A binder for this site has to cover oily side chains on the target's helices while accommodating the acids and bases scattered among them. Burying nonpolar surface is generally favorable, but taking a charge out of water is costly unless it finds a partner. The target is an HTH marR-type domain-containing protein from Bacillota, possibly just one domain of it, and the design is an 82-residue minibinder with three helices and an acidic tail.

Target sequence: MFERDQIKVHGFTTSQCYCLLELRNKDGMPMNDLSVKMNLNSSTMTRIVDTLVRDGYIDREKDQQDRRIVIVKLTAKGEASANELSQHLDAYYSNILSHLPVGEIDEVFRSVSHLIAAFEKANPNCC

Starting binder: SLIDILEKFADFGLHAGHRLRYHGRRLKEQLEELKKIKDPEEQRRLMYKYGLSFTLHFLQYLYRKYFGHFFPDDDDDDDDDQ

Predicted starting complex, target first:
């Protein structure tokens, strides 16, 4: 949707962007943990990581304590891109908020919470 | 309170489909971080941004769930509900 267009300005897909953001400011992460955080199956996560490794945003290495574990970490280029994405998305949402009348933002969230509650009542095993 | 509302957003997201579940987990982590912020204005600013981000993903999630055949997925390769 519109967030996707903001992310594409930086040359990334949505999945690539969130992958970079999950790894941002961290000392690496096991590939399996990244898949869980992204809620993606391993084949999809591998494809995304492969592209980001190829393009120089991510490094892969074996864990020092258990060499069966693959650790993924941002390169310096990856950290720079993740920071730019983070700042751009922050500005995007701040701009949207600036178009809402002061004092109505709380009402918007309260209305959404009522919609969520109604959805849960109608679908007790939803999702 | 606003924090209570955002906790409910996150809890709902964690029970949702794969795409919204990611954003529910992200919101949960963001809420833990913002509770450590001592400046009330900065805390509120972040609550509004995080809440808006989740709200837009929630609305997109609902729209795709009920009208998804109108949108080709262009960036998300995850397809758990085959």
């Amino acid at each position: 949707m519109f967030e996707r267009d903001q992310i594409k300005v930086h040359g990334f897909t949505t999945s690539q962007c969130y992958c970079l953001l999950e790894l941002r400011n961290k000392d690496g992460m096991p590939m399996n943990d990244l898949s869980v955080k992204m809620n993606l199956n391993s084949s999809t996560m591998t494809r995304i990581v492969d592209t980001l490794v190829r393009d120089g945003y991510i490094d892969r290495e074996k864990d020092q304590q258990d060499r069966r574990i693959v650790i993924v970490k941002l390169t310096a280029k990856g950290e720079a891109s993740a920071n730019e994405l983070s700042q751009h998305l922050d500005a995007y949402y701040s701009n949207i908020l600036s178009h809402l009348p002061v004092g109505e933002i709380d009402e918007v969230f309260r209305s959404v919470s009522h919609l969520i509650a109604a959805f849960e009542k109608a679908n007790p095993n939803c999702c | 309170s606003l924090i209570d509302i955002l906790e409910k957003f996150a809890d709902f997201g964690l029970h949702a489909g794969h795409r919204l579940r990611y954003h529910g987990r992200r919101l949960k982590e963001q809420l833990e971080e913002l509770k450590k912020i001592k400046d009330p204005e900065e805390q509120r600013r972040l609550m509004y941004k995080y809440g808006l981000s989740f709200t837009l993903h929630f609305l997109q999630y609902l729209y795709r769930k009920y009208f998804g055949h109108f949108f080709p997925d262009d960036d998300d390769d995850d397809d758990d509900d085959q």

Every structure and binding effect described here comes from computation, not measurement. Each mutant is built on and compared with the parent sequence, meaning the best design so far. Swaps are always in the binder, and target residues are labelled as such.

## Mutant 1

Combining F12→L and D78→R is predicted to be strongly deleterious. In the parent, F12 of the first helix rests against target I116, F119 and E120, while D78 in the tail has no stable partner. The mutant cannot be placed reliably on the target, so its contacts are unknown. Leucine may cover the patch too poorly, but the charge reversal could also matter.

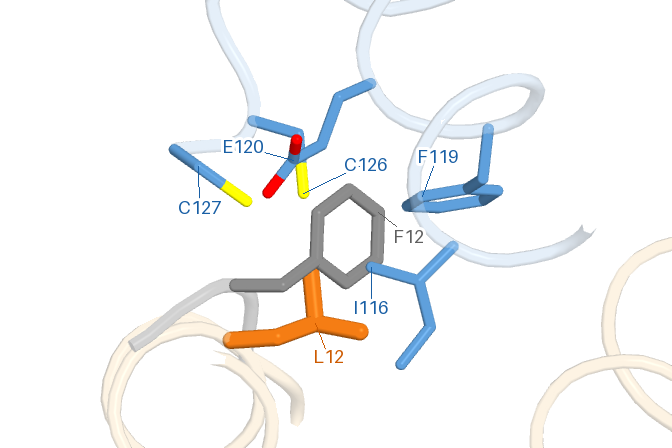
F12→L near target I116, F119 and E120, with the old side chain gray, the new one orange and target residues blue. These views use one predicted model apiece and draw its polar contacts as dashes; only those that persist from model to model count as bonds in the text.

## Mutant 2

With L2→R, F9→L and R45→D, predicted affinity decreases sharply. In the first helix, L2 lies on target F109, and F9 spans target F109, V112, S113 and I116. R45 in the third helix only grazes target S94. Again no dependable complex emerges. Adding charge and removing a ring beside a hydrophobic surface are both plausible causes.

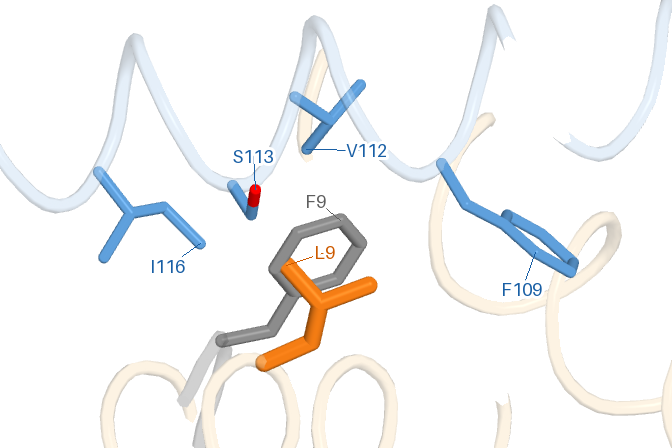
F9→L beside target F109, V112, S113 and I116.

## Mutant 3

The pair Y22→V and G51→M is predicted to be beneficial. In the second helix, Y22 gives up a hydrogen bond to target E22 and packing on target Y18, E22, K37 and M38, leaving valine against target N39. In the third helix, methionine covers target F109, which glycine hardly reached. I52's position, still leucine here, also gains that ring as L2 and F9 leave it. The new nonpolar packing may outweigh the losses. This mutant becomes the parent sequence.

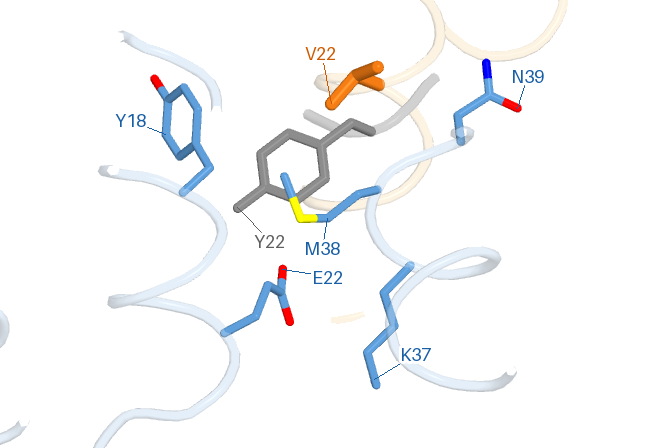
Y22→V among target Y18, E22, K37, M38 and N39.

## Mutant 4

A16→P with D78→S leaves predicted binding essentially unchanged. Alanine and proline at 16 both merely brush target C127, and serine in the tail loses only a faint contact with target S15. Little is at stake in these contacts, and the parent stays.

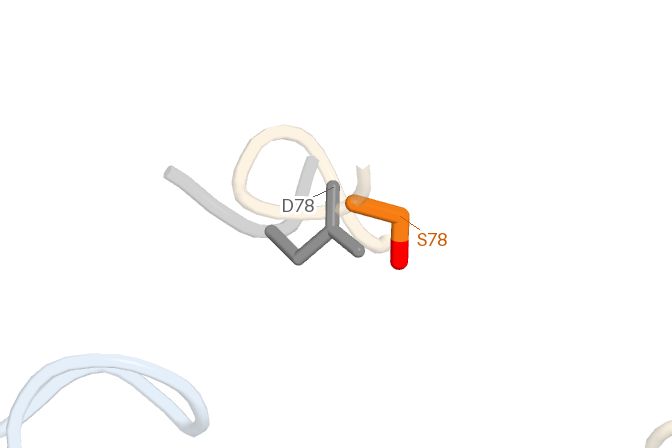
D78→S, with the old binder laid onto the new pose and no target residue near enough to draw.

## Mutant 5

The mutant carrying M51→Q and Y66→E is predicted to bind worse. Glutamine still reaches target F109, but offers it a polar amide in place of a thioether. Glutamate at 66, in the third helix, abandons tyrosine's contact with target F119. Both swaps put polar groups where aromatic partners probably prefer nonpolar ones, and neither is kept.

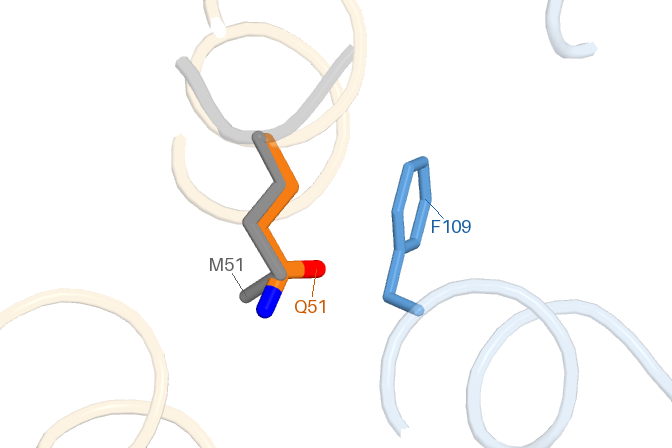
M51→Q against target F109.

## Mutant 6

After K49→I and D81→N, predicted binding is improved. Isoleucine in the third helix keeps lysine's packing on target Y93 but forfeits its salt bridge to target D90, while R45 gains a hydrogen bond to target S94. Position 81 in the tail loses marginal contacts with target T44 and R47. An exposed salt bridge competes with water and may have been worth little. Both swaps enter the parent sequence.

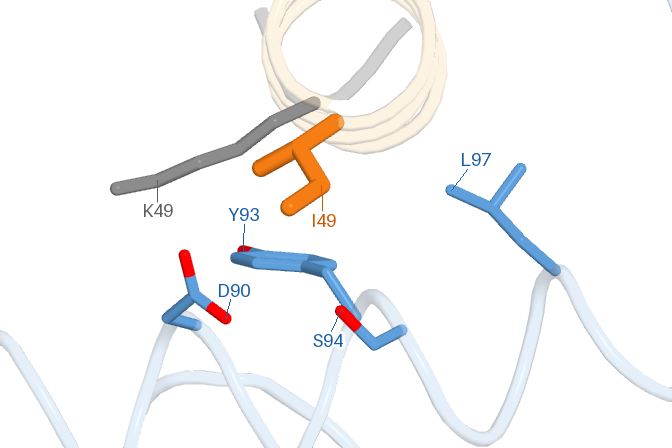
K49→I near target D90, Y93, S94 and L97.

## Mutant 7

Predicted affinity increases with H15→R, R25→L and L52→I. Arginine in the first helix forms a salt bridge to target E120, where histidine had no steady partner. L25 in the second helix still leans on target K37, without arginine's hydrogen bond to the backbone of target V36. I52 retains target Y93, I96, L97 and F109. The new ion pair is an attractive explanation, though it is not tested alone. All three swaps carry forward.

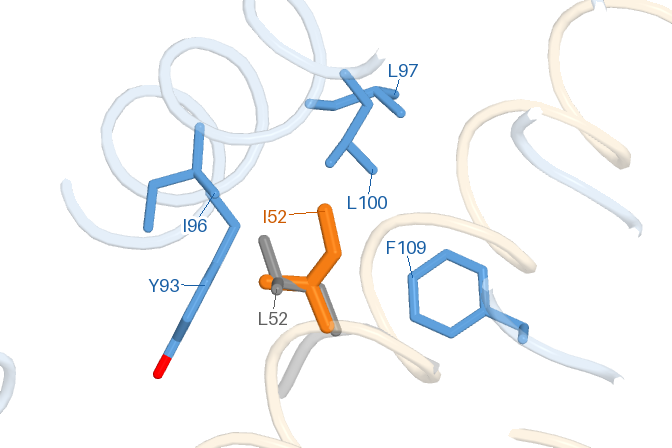
L52→I among target Y93, I96, L97 and F109.

## Mutant 8

Together, E29→F and I49→V are predicted to be neutral. In the second helix, E29 pairs with target K26 but sits near the like charge of target E22. Phenylalanine removes both interactions and packs on target K37. The shorter valine only skims target Y93, which L56 now contacts. Gains and losses may cancel, and the parent is retained.

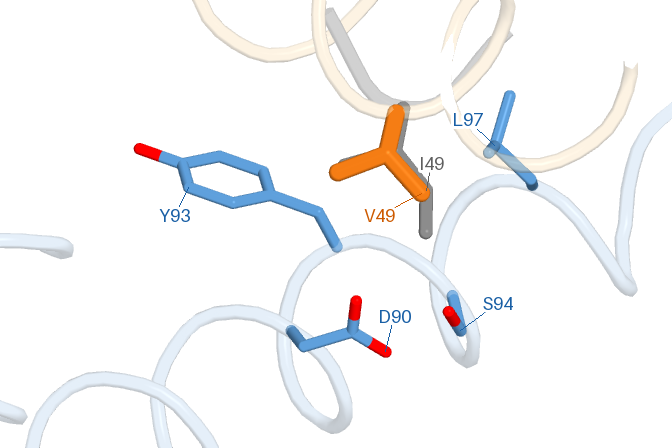
I49→V near target D90, Y93, S94 and L97.

## Mutant 9

For L2→I with I49→V, predicted binding is about the same. Isoleucine lies against target D106 as leucine does, and L56 again picks up target Y93 as position 49 recedes. Close packing at 49 therefore seems dispensable. The parent does not change.

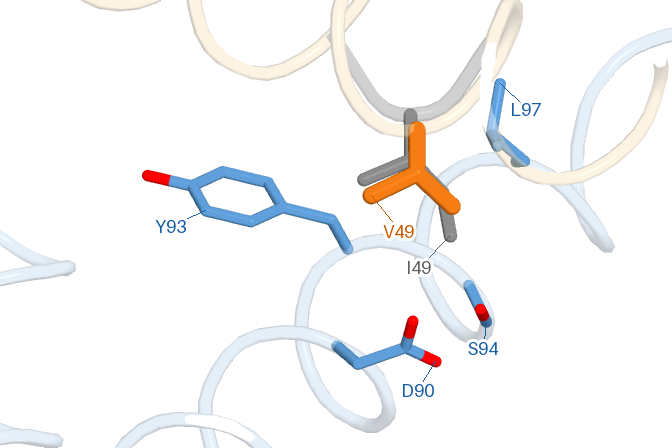
I49→V beside target Y93 and its neighbors D90, S94 and L97.

## Mutant 10

A mutant with H18→G, Y48→R and D78→E is predicted to bind better. G18, in the loop after the first helix, hydrogen-bonds to target N39 through its backbone. R48 in the third helix loses target F109 but keeps target L97 and I105, and replaces a hydrogen bond to target D106 with a salt bridge. Arginine's nonpolar stem and charged tip seem well suited to this mixed surface.

E78, longer than aspartate, hydrogen-bonds to target S15 and packs on target I48. Elsewhere, F58 gains target L115 and Y61 gains target F119. The credit cannot be divided, and all three swaps join the parent sequence.

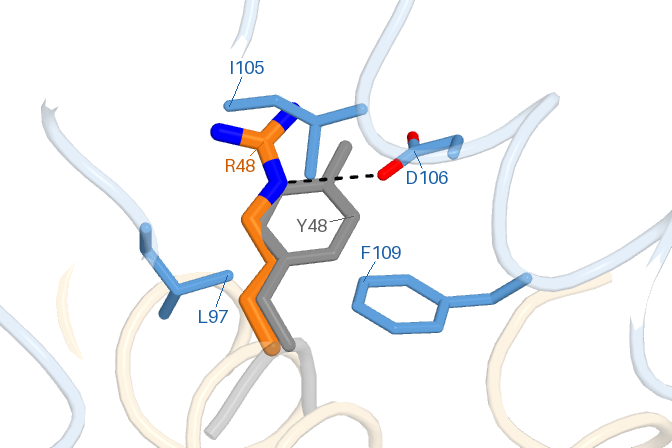
Y48→R beside target L97, I105, D106 and F109.

## Mutant 11

Introducing H57→R and D77→Q reduces predicted binding. In the third helix, H57 hydrogen-bonds to target E3, whereas arginine forms a salt bridge there and touches target M1. Neither residue at 77 has a stable partner, and E78 slips off target I48. The contacts do not clearly explain the decline, but an added salt bridge is no guarantee of a gain. The parent stays.

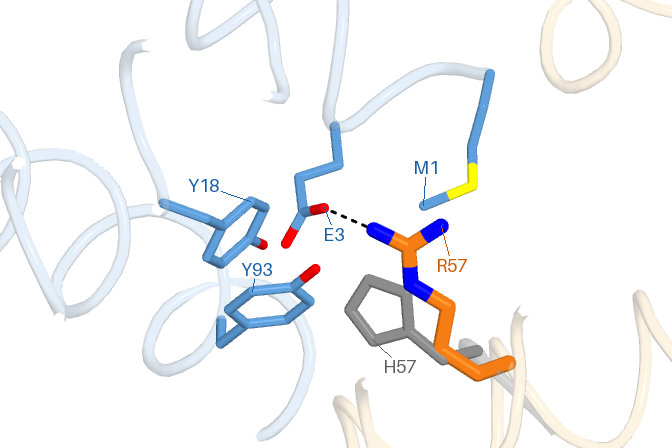
H57→R near target M1, E3, Y18 and Y93.

## Mutant 12

R48→K plus L62→F is predicted to be highly deleterious. Lysine keeps target L97 and I105 but misses the salt bridge to target D106, perhaps because it lacks arginine's reach and broad tip. F62 in the third helix still meets target F119, though its bulk may explain why nearby F58 loses target L115. Either could contribute, and both are dropped.

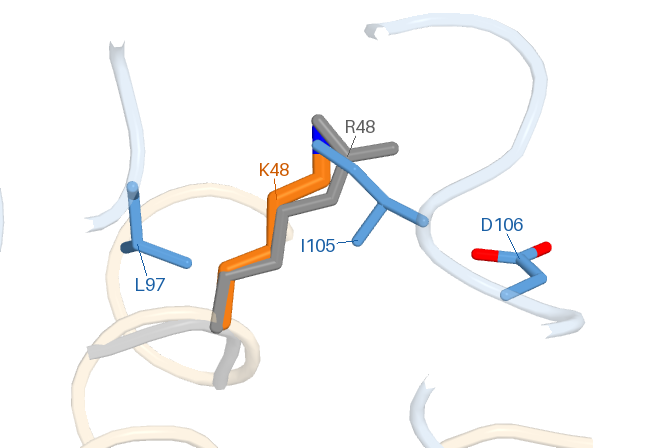
R48→K beside target L97, I105 and D106.

## Mutant 13

Predicted affinity decreases with L2→F, R21→M and H57→Y. F2 stays on target D106, and position 21 in the second helix still scarcely meets target N39. Tyrosine keeps the hydrogen bond to target E3 and adds others to target Y18 and Y93. However, I5 leaves target F109 and E78 leaves target I48, so the larger rings may disturb packing elsewhere. The parent is kept.

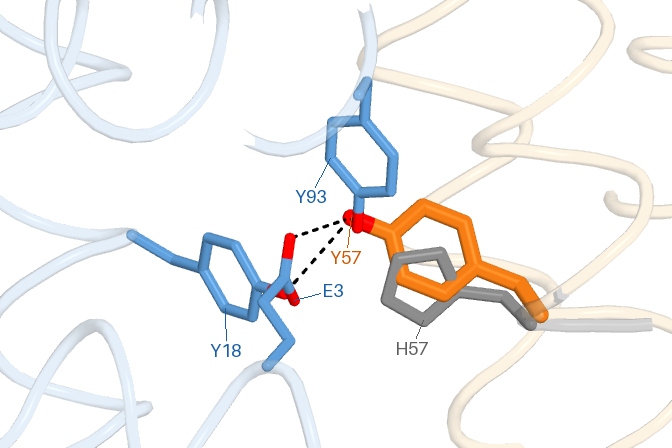
H57→Y among target E3, Y18 and Y93.

## Mutant 14

The combination of R15→K and H57→F is predicted to bind far worse. Lysine preserves the salt bridge to target E120. Phenylalanine packs on target E3 and Y18 but cannot hydrogen-bond to the acid. The binder shifts, pulling V22 off target M38 and L25 off target K37. Leaving a carboxylate against a nonpolar ring is a plausible cause, and the mutant is discarded.

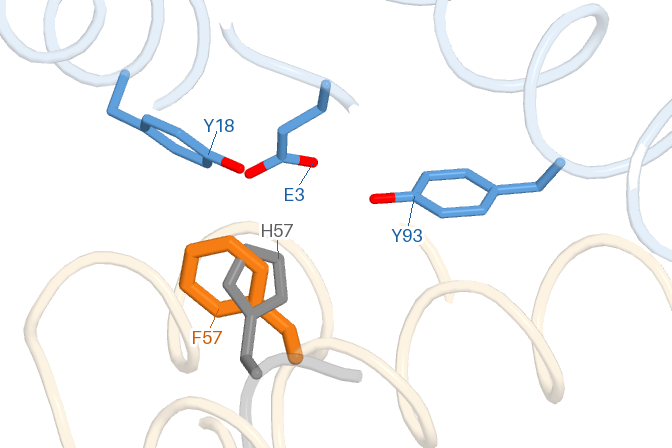
H57→F near target E3, Y18 and Y93.

## Mutant 15

With R15→K, L56→M and E78→D, predicted binding is effectively unchanged. K15 pairs with target E120, M56 in the third helix stays on target Y93, and D78 keeps the hydrogen bond to target S15 while losing target I48. Lysine's tolerance here points toward H57→F as the main liability in mutant 14, without proving it. The parent stays.

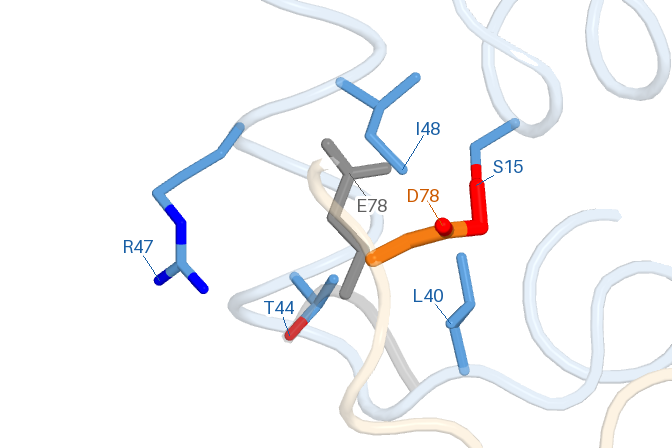
E78→D near target S15, T44, R47 and I48.

## Mutant 16

Pairing R21→I with L46→G is predicted to be deleterious. Isoleucine sits more closely on target N39, but glycine loses a light contact with target D90, and neighboring R45 loses its salt bridge to that acid. Glycine tends to destabilize helices and may loosen the third one. Neither swap is adopted.

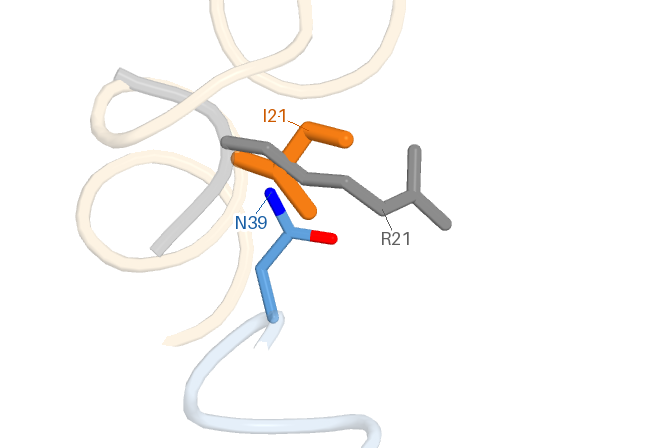
R21→I beside target N39.

## Mutant 17

Binding is predicted to be reduced by L2→F and R26→K. In the second helix, R26 lies on target Y18 and L21, while lysine holds neither, possibly for lack of a flat guanidinium group. F2 remains on target D106, and I5 loses target F109 as in mutant 13. Both swaps are suspects, and the parent is retained.

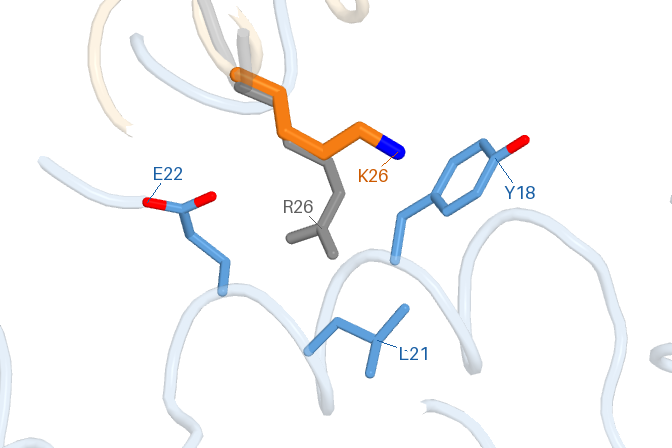
R26→K near target Y18, L21 and E22.

## Mutant 18

G18→D, F58→H and E78→M bring a large drop in predicted affinity. D18 keeps the backbone bond to target N39, but M78 loses target S15 and I48. H58 in the third helix holds target I116 and loses target L115, while I5, F9 and F12 each shed a hydrophobic contact. A smaller, polar ring may unsettle this whole cluster. The parent stays.

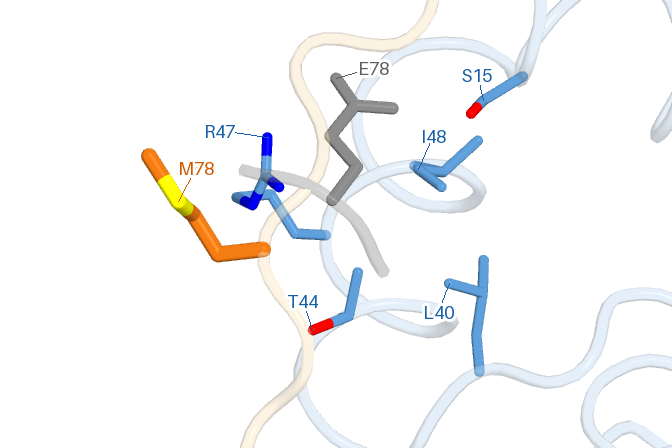
E78→M near target S15, T44, R47 and I48.

## Mutant 19

With L2→N, I5→M and I52→V, the design is predicted to bind worse. N2 hydrogen-bonds to target D106, and M5 adds target S113 to its contacts with target F109 and R110. Valine, however, no longer reaches target L97, and R45 loses its salt bridge to target D90. These losses may outweigh the additions, and the swaps are not kept.

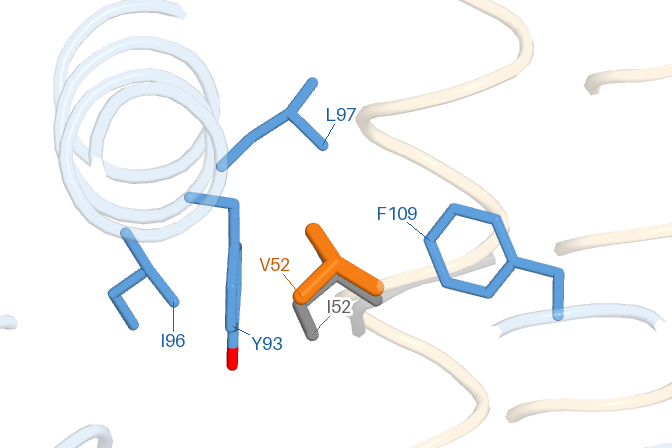
I52→V among target Y93, I96, L97 and F109.

## What this target asks of a binder

The best design is mutant 10, which is predicted to bind far better than the starting binder. It carries H15→R, H18→G, Y22→V, R25→L, Y48→R, K49→I, G51→M, L52→I, D78→E and D81→N.

Final binder: SLIDILEKFADFGLRAGGRLRVHGLRLKEQLEELKKIKDPEEQRRLMRIYMISFTLHFLQYLYRKYFGHFFPDDDDDEDDNQ

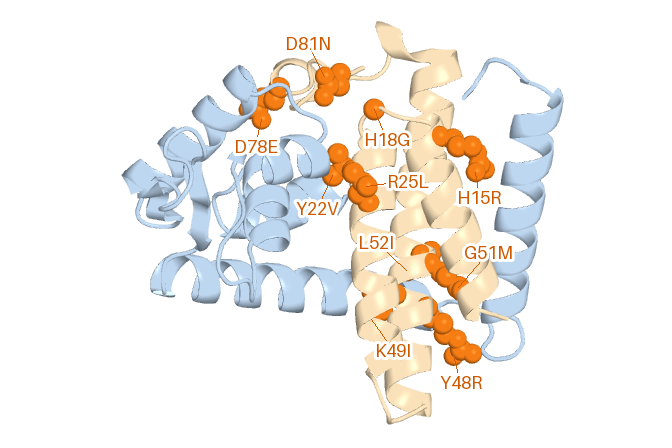
The final complex, with the target pale blue, the binder pale orange and side chains that differ from the start as orange spheres.

Since every mutant combines swaps, preferences at single positions are inferences. The predictions favor broad hydrophobic coverage: I5, M51 and I52 around target F109, I52 also reaching target Y93 and L97, and F9, F12, F58, Y61 and L62 over the stretch from target V112 to F119.

Around that core, they favor a positive charge at 15 for target E120, arginine at 48 for target D106, arginine at 26 over target Y18, and histidine at 57 for target E3. The backbone at 18 meets target N39, and an acid at 78 suits target S15. Modest changes seem tolerated at 29, 49 and 56.

The predictions argue against shrinking the core side chains or making them polar, adding bulk at 2, 57 or 62, and placing glycine at 46. They also caution against buying a new hydrogen bond or salt bridge at the expense of existing packing.